Designing an antibody Fv against a Cellulomonas AP2-like integrase N-terminal domain-containing protein

The starting design is an antibody Fv: VH: DVQLQESGPSLVKPSQTLSLTCSVTGDSVTSQDWSWIRKFPGNRLEYMGFVSRRGELYYNPSLKSRISITRDTSKNQYYLDLNSVTTEDTATYYCANGDLDYWGQGTLVTVSA VL: DIVLTQSPATLSVTPGNSVSLSCRASQSVDFFLHWYQQKSHESPRLLIKYADTLESGIPSRFSGSGSGTDFTLSINSVETEDFGMYFCQQDLSVISTFGGGTKLEIK

Its target is an AP2-like integrase N-terminal domain-containing protein from Cellulomonas, possibly just one domain of it: MSPKPLARQRADGGVTYQVKWRLGGTRAGAWASESFTSERAAQRFCLDVEDAGMQWPDGWVKGQGYVQAVEPAAPVTTYADVAA

Co-folded model of the target and the binder:
């Protein structure tokens, strides 16, 4: 069940590439989809989906692509913090 | 290319168990989801259930506890058992992959006394 | 359960004419709707995925349209090999459902 880009003709003559897959890679998963204007980007995304175990790739936001990860906050002490 | 072939009896008596085999060639039975579908007289299709590539089982609620799907990785086969059949289970039975783009040829099973 | 209602049940057509087959879903299936052809003594054959995407090797006279609950399969200039049954399938659910079929027959 490896995803492949599905080319679709736009009204303006351009082409979009859609990637559709079941989350988790079996029929039991919910459908997910993403769209691209570049075939190469869609093909790379298909590989990233496979590498992610057929989940959304880490750091990817639907409609935006990869966004910069927020650096983890330093550990804080929370032994049920005594109310200040 | 993936090929699927159903085998099993063409006649089953009421109250017995209908047992069918799907032989898969061209791919491993563990690399895809595999389905059973049947077509009743009158051309109504029913999706019966599937086994996922990870071995998880999903059944049509209309078949309740009568259906069982299993697989044998050493033989590259998967199976349908349908318990307590009646004449209403008379249909052509198909095996297919999860995306339903590869189908077996179908086997007619008649349930008759 | 998502019910798919296909109409008409039978469609008689002279080869060379164009036809449209309807599939209506009882609730939205977005675009997770596929079309199959089944000729006598054959297995179903996938024609259209995702409402409008033509499967590889299927003639361009076949096309699909629609989304949500209303879907259409169109055959431009029907050929003699096109006669048979046509089924729609919703693939949104884990356990899929099929329409009742449309028989396309020679007039």
């Amino acid at each position: 069940m490896s995803p492949k880009p599905l080319a679709r003709q736009r009204a303006d003559g351009g082409v979009t590439y859609q990637v559709k897959w079941r989350l988790g890679g079996t029929r039991a998963g919910a459908w997910a989809s993403e769209s691209f204007t570049s075939e190469r980007a869609a093909q790379r995304f298909c590989l990233d989906v496979e590498d992610a175990g057929m989940q959304w790739p880490d750091g990817w936001v639907k409609g935006q692509g990869y966004v910069q990860a927020v650096e983890p906050a330093a550990p804080v002490t929370t032994y049920a913090d005594v109310a200040a | 290319d993936v090929q699927l072939q159903e085998s099993g009896p063409s006649l089953v008596k009421p109250s017995q168990t209908l047992s069918l085999t799907c032989s898969v060639t061209g791919d491993s039975v563990t690399s895809q989801d595999w389905s059973w579908i049947r077509k009743f007289p009158g051309n109504r299709l029913e999706y019966m259930g599937f086994v996922s590539r990870r071995g998880e089982l999903y059944y049509n609620p209309s078949l309740k506890s009568r259906i069982s799907i299993t697989r044998d990785t050493s033989k590259n086969q998967y199976y349908l058992d349908l318990n307590s059949v009646t004449t209403e289970d008379t249909a052509t039975y198909y095996c297919a992959n999860g995306d339903l783009d590869y189908w077996g040829q179908g086997t007619l099973v008649t349930v008759s006394a | 359960d998502i019910v798919l209602t296909q109409s008409p049940a039978t469609l008689s057509v002279t080869p060379g004419n164009s036809v449209s087959l309807s599939c209506r879903a009882s609730q939205s299936v977005d675009f997770f709707l596929h079309w199959y052809q089944q000729k006598s003594h054959e297995s179903p054959r996938l024609l259209i995925k995702y409402a409008d995407t033509l499967e590889s090797g299927i003639p361009s006279r076949f096309s699909g349209s629609g989304s949500g609950t209303d879907f259409t399969l169109s055959i431009n200039s029907v050929e003699t090999e096109d006669f048979g049954m046509y089924f729609c399938q919703q693939d949104l659910s884990v356990i899929s459902t099929f329409g009742g079929g449309t028989k396309l027959e020679i007039k």

Numbering runs sequentially along each chain, not by an antibody scheme. The heavy chain sits against the target loop from G24 to A28, where target R27 meets heavy-chain D33, Y47, F50 and G98. Light-chain D91 forms salt bridges with target R22 and R27. On the target's strands, light-chain F31, F32 and Y50 together cover L6, K20 and W31, while light-chain D52 pairs with target R8.

All structures and outcomes here are computed predictions, not measurements. Each round is compared with the baseline, the best design so far.

1. Problem: What follows from changing light-chain F to R at position 32 and L to Y at position 92? Solution: The design ranks worse, and the baseline stays. Light-chain R32 still rests against target W31, and light-chain Y92, like the leucine, only grazes target R22 and W31. Added positive charge may suit this basic surface poorly, but neither change is tested alone.

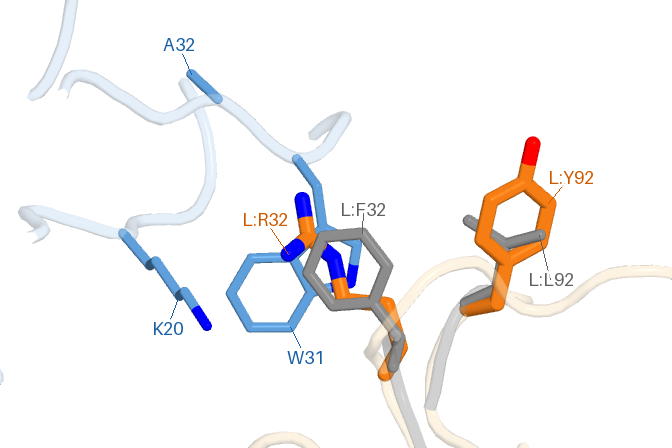
Light-chain F to R at position 32 and L to Y at position 92, with old side chains gray, new ones orange, and target K20, W31 and A32 blue. Only one of the repeated predictions is pictured each time, with dashes for its possible hydrogen bonds; some don't hold up in repeat predictions, and the text doesn't count them.

2. Problem: How do heavy-chain Q to E at position 32 and light-chain V to S at position 94 fare? Solution: They are predicted to boost binding, and both enter the baseline. Light-chain S94 gives up valine's packing on target A28 but keeps the backbone hydrogen bond to target R27, and its hydroxyl bonds to that residue's backbone. Heavy-chain position 32 has no stable contact before or after. Elsewhere, heavy-chain D99 gains a salt bridge with target R27, while heavy-chain E56 and light-chain Y50 gain hydrogen bonds to target T26 and R8, respectively. This richer polar network may explain the improvement.

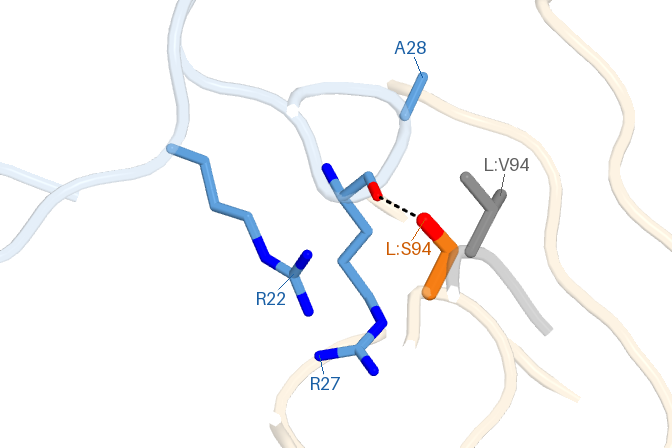
Light-chain V to S at position 94, beside target R22, R27 and A28.

3. Problem: What about light-chain S to D at position 93 with S to T at position 94? Solution: The ranking is about level, so neither is kept. Light-chain D93 loses the backbone hydrogen bond to target R27, and light-chain T94 lacks serine's side-chain bond to it. Hydrogen bonds elsewhere to target T26 and R22 also go. The contacts do not explain why this costs so little.

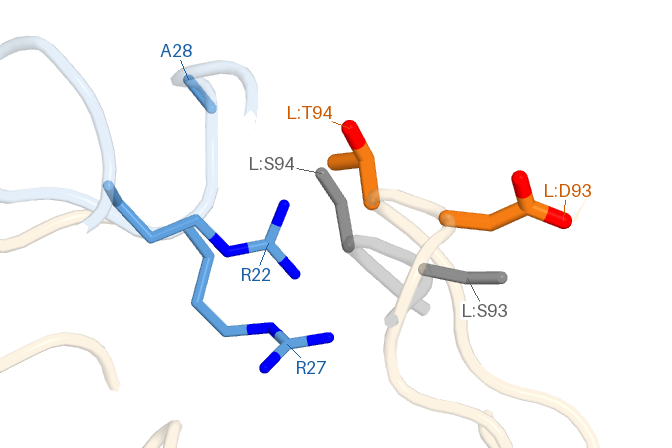
Light-chain S to D at position 93 and S to T at position 94, near target R22, R27 and A28.

4. Problem: Suppose light-chain F to I at position 32 accompanies S to D at position 93? Solution: Predicted binding hardly moves, and the baseline stands. Isoleucine lies against target K20 and W31 as phenylalanine does in the baseline, suggesting that a ring is dispensable here. The light-chain backbone again loses hydrogen bonds, from position 93 to target R27 and from position 92 to target R22.

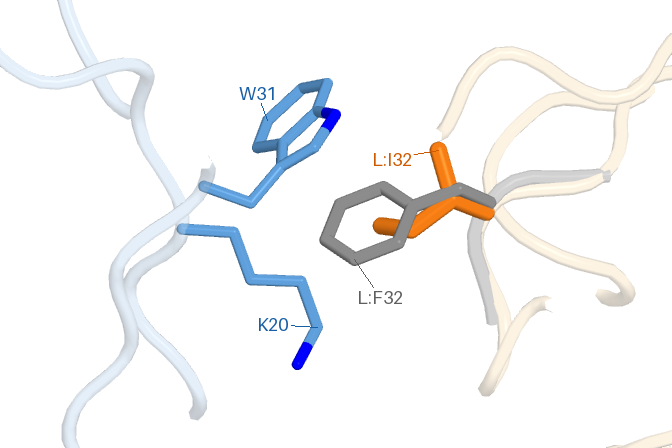
Light-chain F to I at position 32 by target K20 and W31, with the old binder overlaid on the new pose.

5. Problem: What comes of heavy-chain D to W at position 33 and D to E at position 99? Solution: The pair ranks far worse and is dropped. In the baseline, heavy-chain D33 lies against target T26 and R27 and bonds to the latter's backbone, while heavy-chain D99 pairs with that arginine's charge. The variant cannot be placed reliably. Larger side chains may crowd the loop, though either change could be responsible.

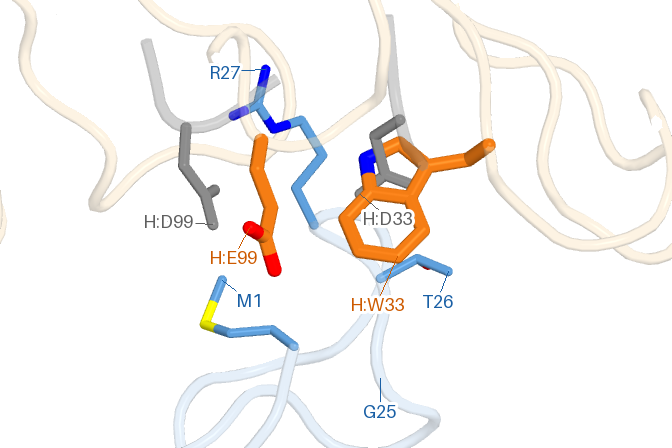
Heavy-chain D to W at position 33 and D to E at position 99, with target M1, G25, T26 and R27.

6. Problem: How does the design respond to heavy-chain G to L at position 98 and light-chain D to Y at position 91? Solution: These changes are predicted to diminish binding greatly, and neither stays. Tyrosine removes the charge that pairs with target R22 and R27, while leucine adds bulk where glycine's backbone bonds to target R27. Both are plausible causes, but no dependable pose emerges.

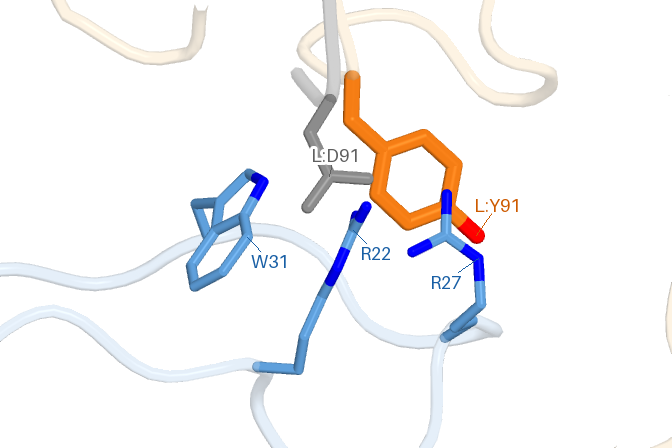
Light-chain D to Y at position 91, overlaid on the earlier pose with target R22, R27 and W31.

7. Problem: What happens with heavy-chain R to T at position 53 and G to Q at position 98? Solution: The variant roughly ties with the baseline, which remains. Threonine loses arginine's hydrogen bond to the target G25 backbone and only brushes target T26. Glutamine bonds to that same backbone and packs against target R27, keeping the main-chain bond to it. This may offset the loss, along with others at target R8, T26 and R27.

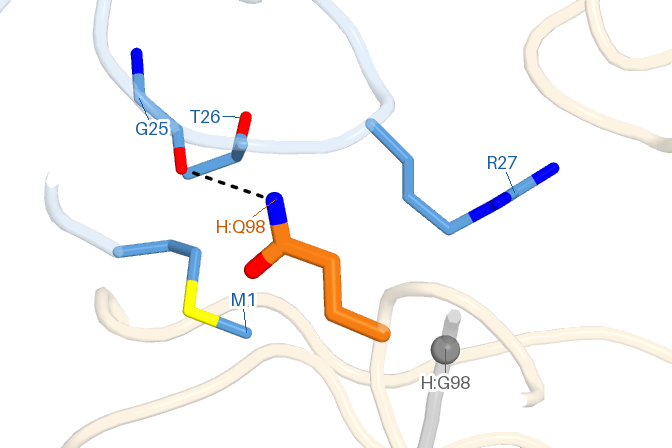
Heavy-chain G to Q at position 98, among target M1, G25, T26 and R27.

8. Problem: What does light-chain D to N at position 52 do? Solution: It ranks worse and is set aside. The salt bridge with target R8 becomes a hydrogen bond from a neutral amide, suggesting that the charge helps in this particular baseline.

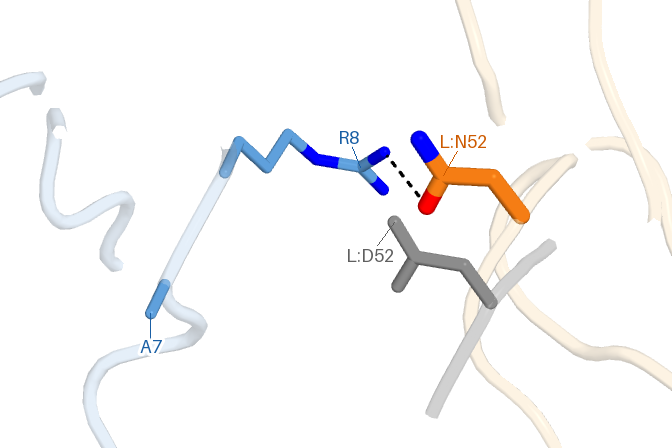
Light-chain D to N at position 52, beside target A7 and R8.

9. Problem: How does light-chain F to I at position 31 fare? Solution: It ranks better and joins the baseline. Phenylalanine at this stage packs only against target R8, whereas isoleucine also reaches target K20. The branched side chain may fit better against the hydrocarbon stems of these basic residues.

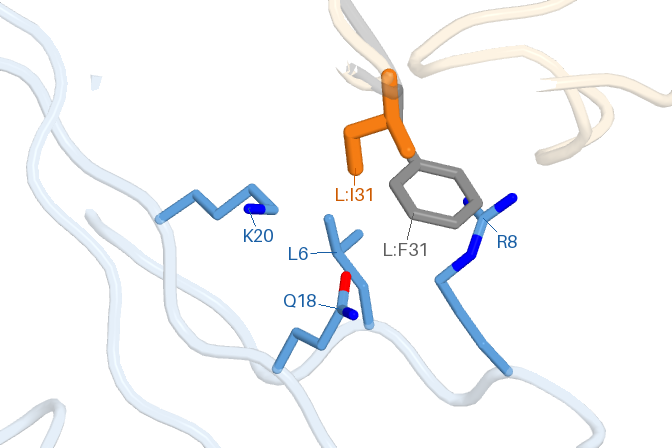
Light-chain F to I at position 31, with target L6, R8, Q18 and K20.

10. Problem: What results from light-chain F to L at position 32 with D to N at position 52? Solution: Together they are predicted to boost binding, and both carry forward. Leucine keeps contact with target W31 but leaves target K20. Asparagine replaces the salt bridge to target R8 with a hydrogen bond and, this time, packing. Light-chain I31 loses target R8, and light-chain L92 loses its bond to target R22. Since asparagine alone ranks worse in round 8, the gain may come from leucine or from how the new neighbours fit together.

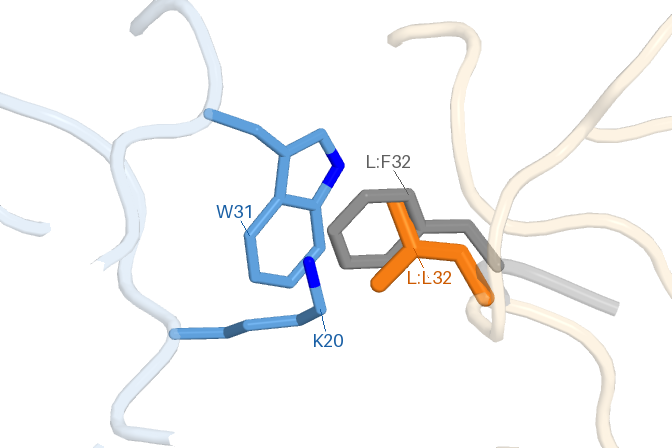
Light-chain F to L at position 32, beside target K20 and W31.

11. Problem: What about heavy-chain G to Y at position 98 with light-chain Y to R at position 50? Solution: The result ranks far worse, leaving the baseline in place. Beforehand, the glycine's backbone bonds to target R27, and light-chain Y50 touches target L6 and bonds through its backbone to target R8. Afterwards, the pose is too uncertain to read. Crowding at the loop or repulsion near target R8 could be the cause.

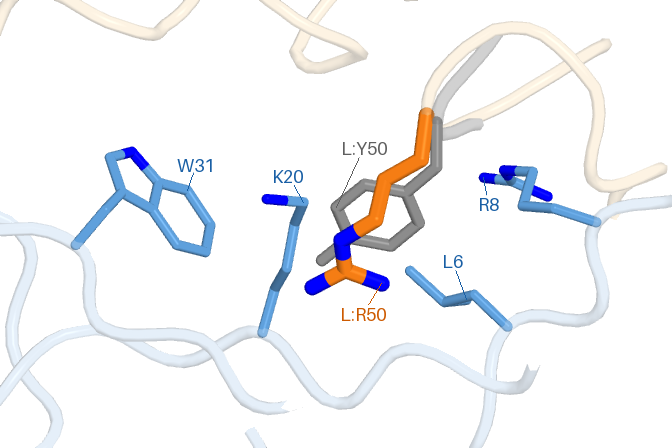
Light-chain Y to R at position 50, overlaid on the earlier pose with target L6, R8, K20 and W31.

12. Problem: What is the effect of heavy-chain G to W at position 98? Solution: It is predicted to diminish binding sharply and is discarded. Tryptophan keeps the backbone bond to target R27 and presses against target R22, G25 and R27. However, the binder shifts, and that R27 loses its salt bridge with heavy-chain D99 and its hydrogen bond with light-chain S93. The site seems to accommodate flexible, polar glutamine but not a bulky ring.

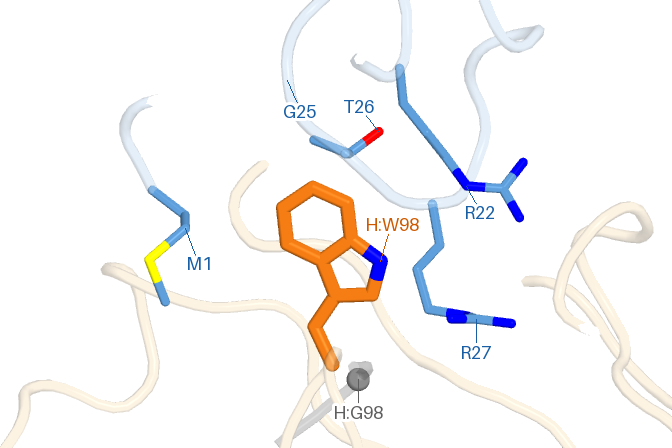
Heavy-chain G to W at position 98, among target M1, R22, G25, T26 and R27.

13. Problem: Where do light-chain Y to I at position 50 and L to G at position 92 lead? Solution: The design ranks far worse, so the baseline holds. Isoleucine still touches target L6 but loses the backbone bond to target R8, and glycine gives up leucine's faint contact with target R22 and W31. The pose moves, separating light-chain N52 from target R8 and breaking the heavy-chain D99 salt bridge. Either replaced residue may help orient the binder.

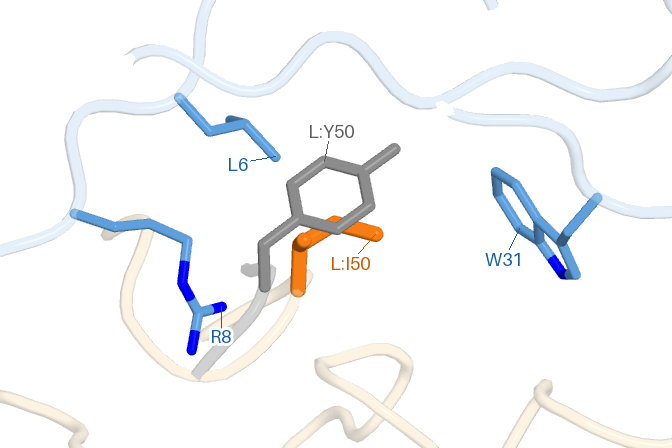
Light-chain Y to I at position 50, near target L6, R8 and W31.

14. Problem: How do light-chain I to L at position 31 and S to T at position 94 compare with the baseline? Solution: They rank worse and are not kept. Leucine contacts target R8 instead of target K20, which light-chain L32 picks up. Threonine lacks serine's side-chain bond to the target R27 backbone, and heavy-chain E56 loses its bond to target T26. Threonine's presence in the level result of round 3 points tentatively to leucine as the cause.

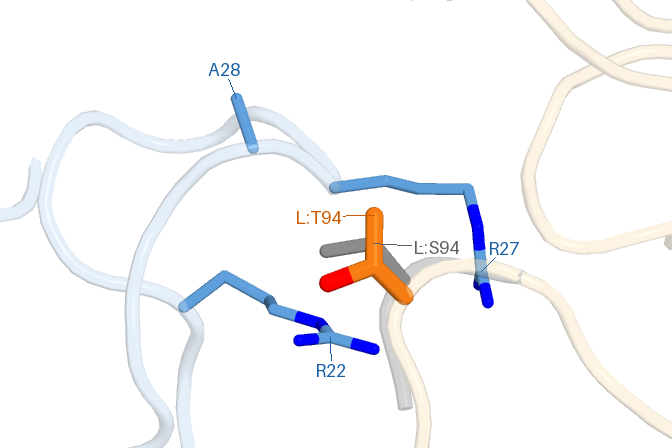
Light-chain S to T at position 94, beside target R22, R27 and A28.

15. Problem: What follows from light-chain N to D at position 52 and L to Y at position 92? Solution: The pair is predicted to diminish binding greatly, and the baseline stays. Aspartate loses asparagine's hold on target R8 without restoring the salt bridge. Tyrosine meets target L6, whereas leucine skims target R22 and W31. The binder shifts, and target R27 loses its bonds with heavy-chain D99 and light-chain S96. Because earlier baselines accommodate this aspartate, tyrosine is the likelier cause, though it is not isolated.

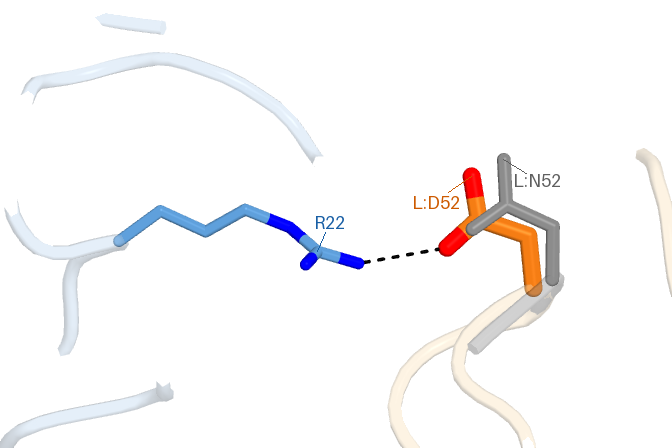
Light-chain N to D at position 52 with target R22, the old binder overlaid on the new pose.

The best design comes from round 10 and ranks far better than the start: VH: DVQLQESGPSLVKPSQTLSLTCSVTGDSVTSEDWSWIRKFPGNRLEYMGFVSRRGELYYNPSLKSRISITRDTSKNQYYLDLNSVTTEDTATYYCANGDLDYWGQGTLVTVSA VL: DIVLTQSPATLSVTPGNSVSLSCRASQSVDILLHWYQQKSHESPRLLIKYANTLESGIPSRFSGSGSGTDFTLSINSVETEDFGMYFCQQDLSSISTFGGGTKLEIK

It carries heavy-chain Q to E at position 32, plus light-chain F to I at position 31, F to L at position 32, D to N at position 52 and V to S at position 94. Its interface is predicted with confidence.

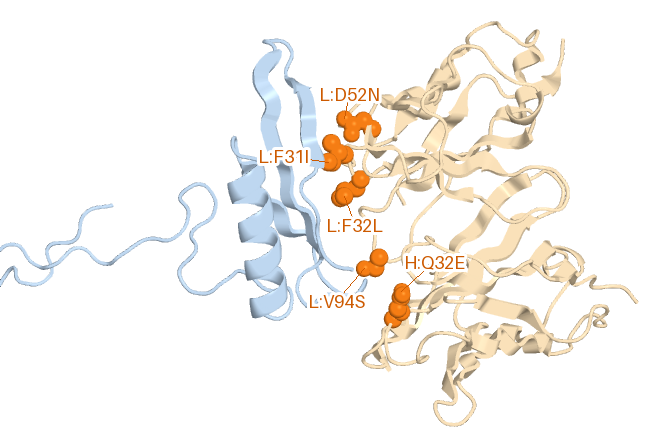
The whole final complex, with the target pale blue, the binder pale orange and side chains that differ from the start as orange spheres.

The predictions favor a binder that surrounds target R27 with acids, hydrogen bonds and aromatic packing. Heavy-chain D33 and D99 and light-chain D91 supply the acids, heavy-chain Y47 and F50 the rings, and light-chain S93, S94 and S96 the small polar partners, with heavy-chain G98 leaving room. Along the target's strands, they favor aliphatic light-chain I31 and L32 against target K20 and W31, and aromatic light-chain Y50 against target L6. Target R8 takes a polar partner at light-chain position 52, where the choice of D or N appears to depend on the neighbours.

The clearest thing to avoid is a bulky hydrophobic residue at heavy-chain position 98. Paired changes also argue, less directly, against disturbing the acids around target R27, adding arginine opposite the basic strands, or replacing light-chain Y50 or L92.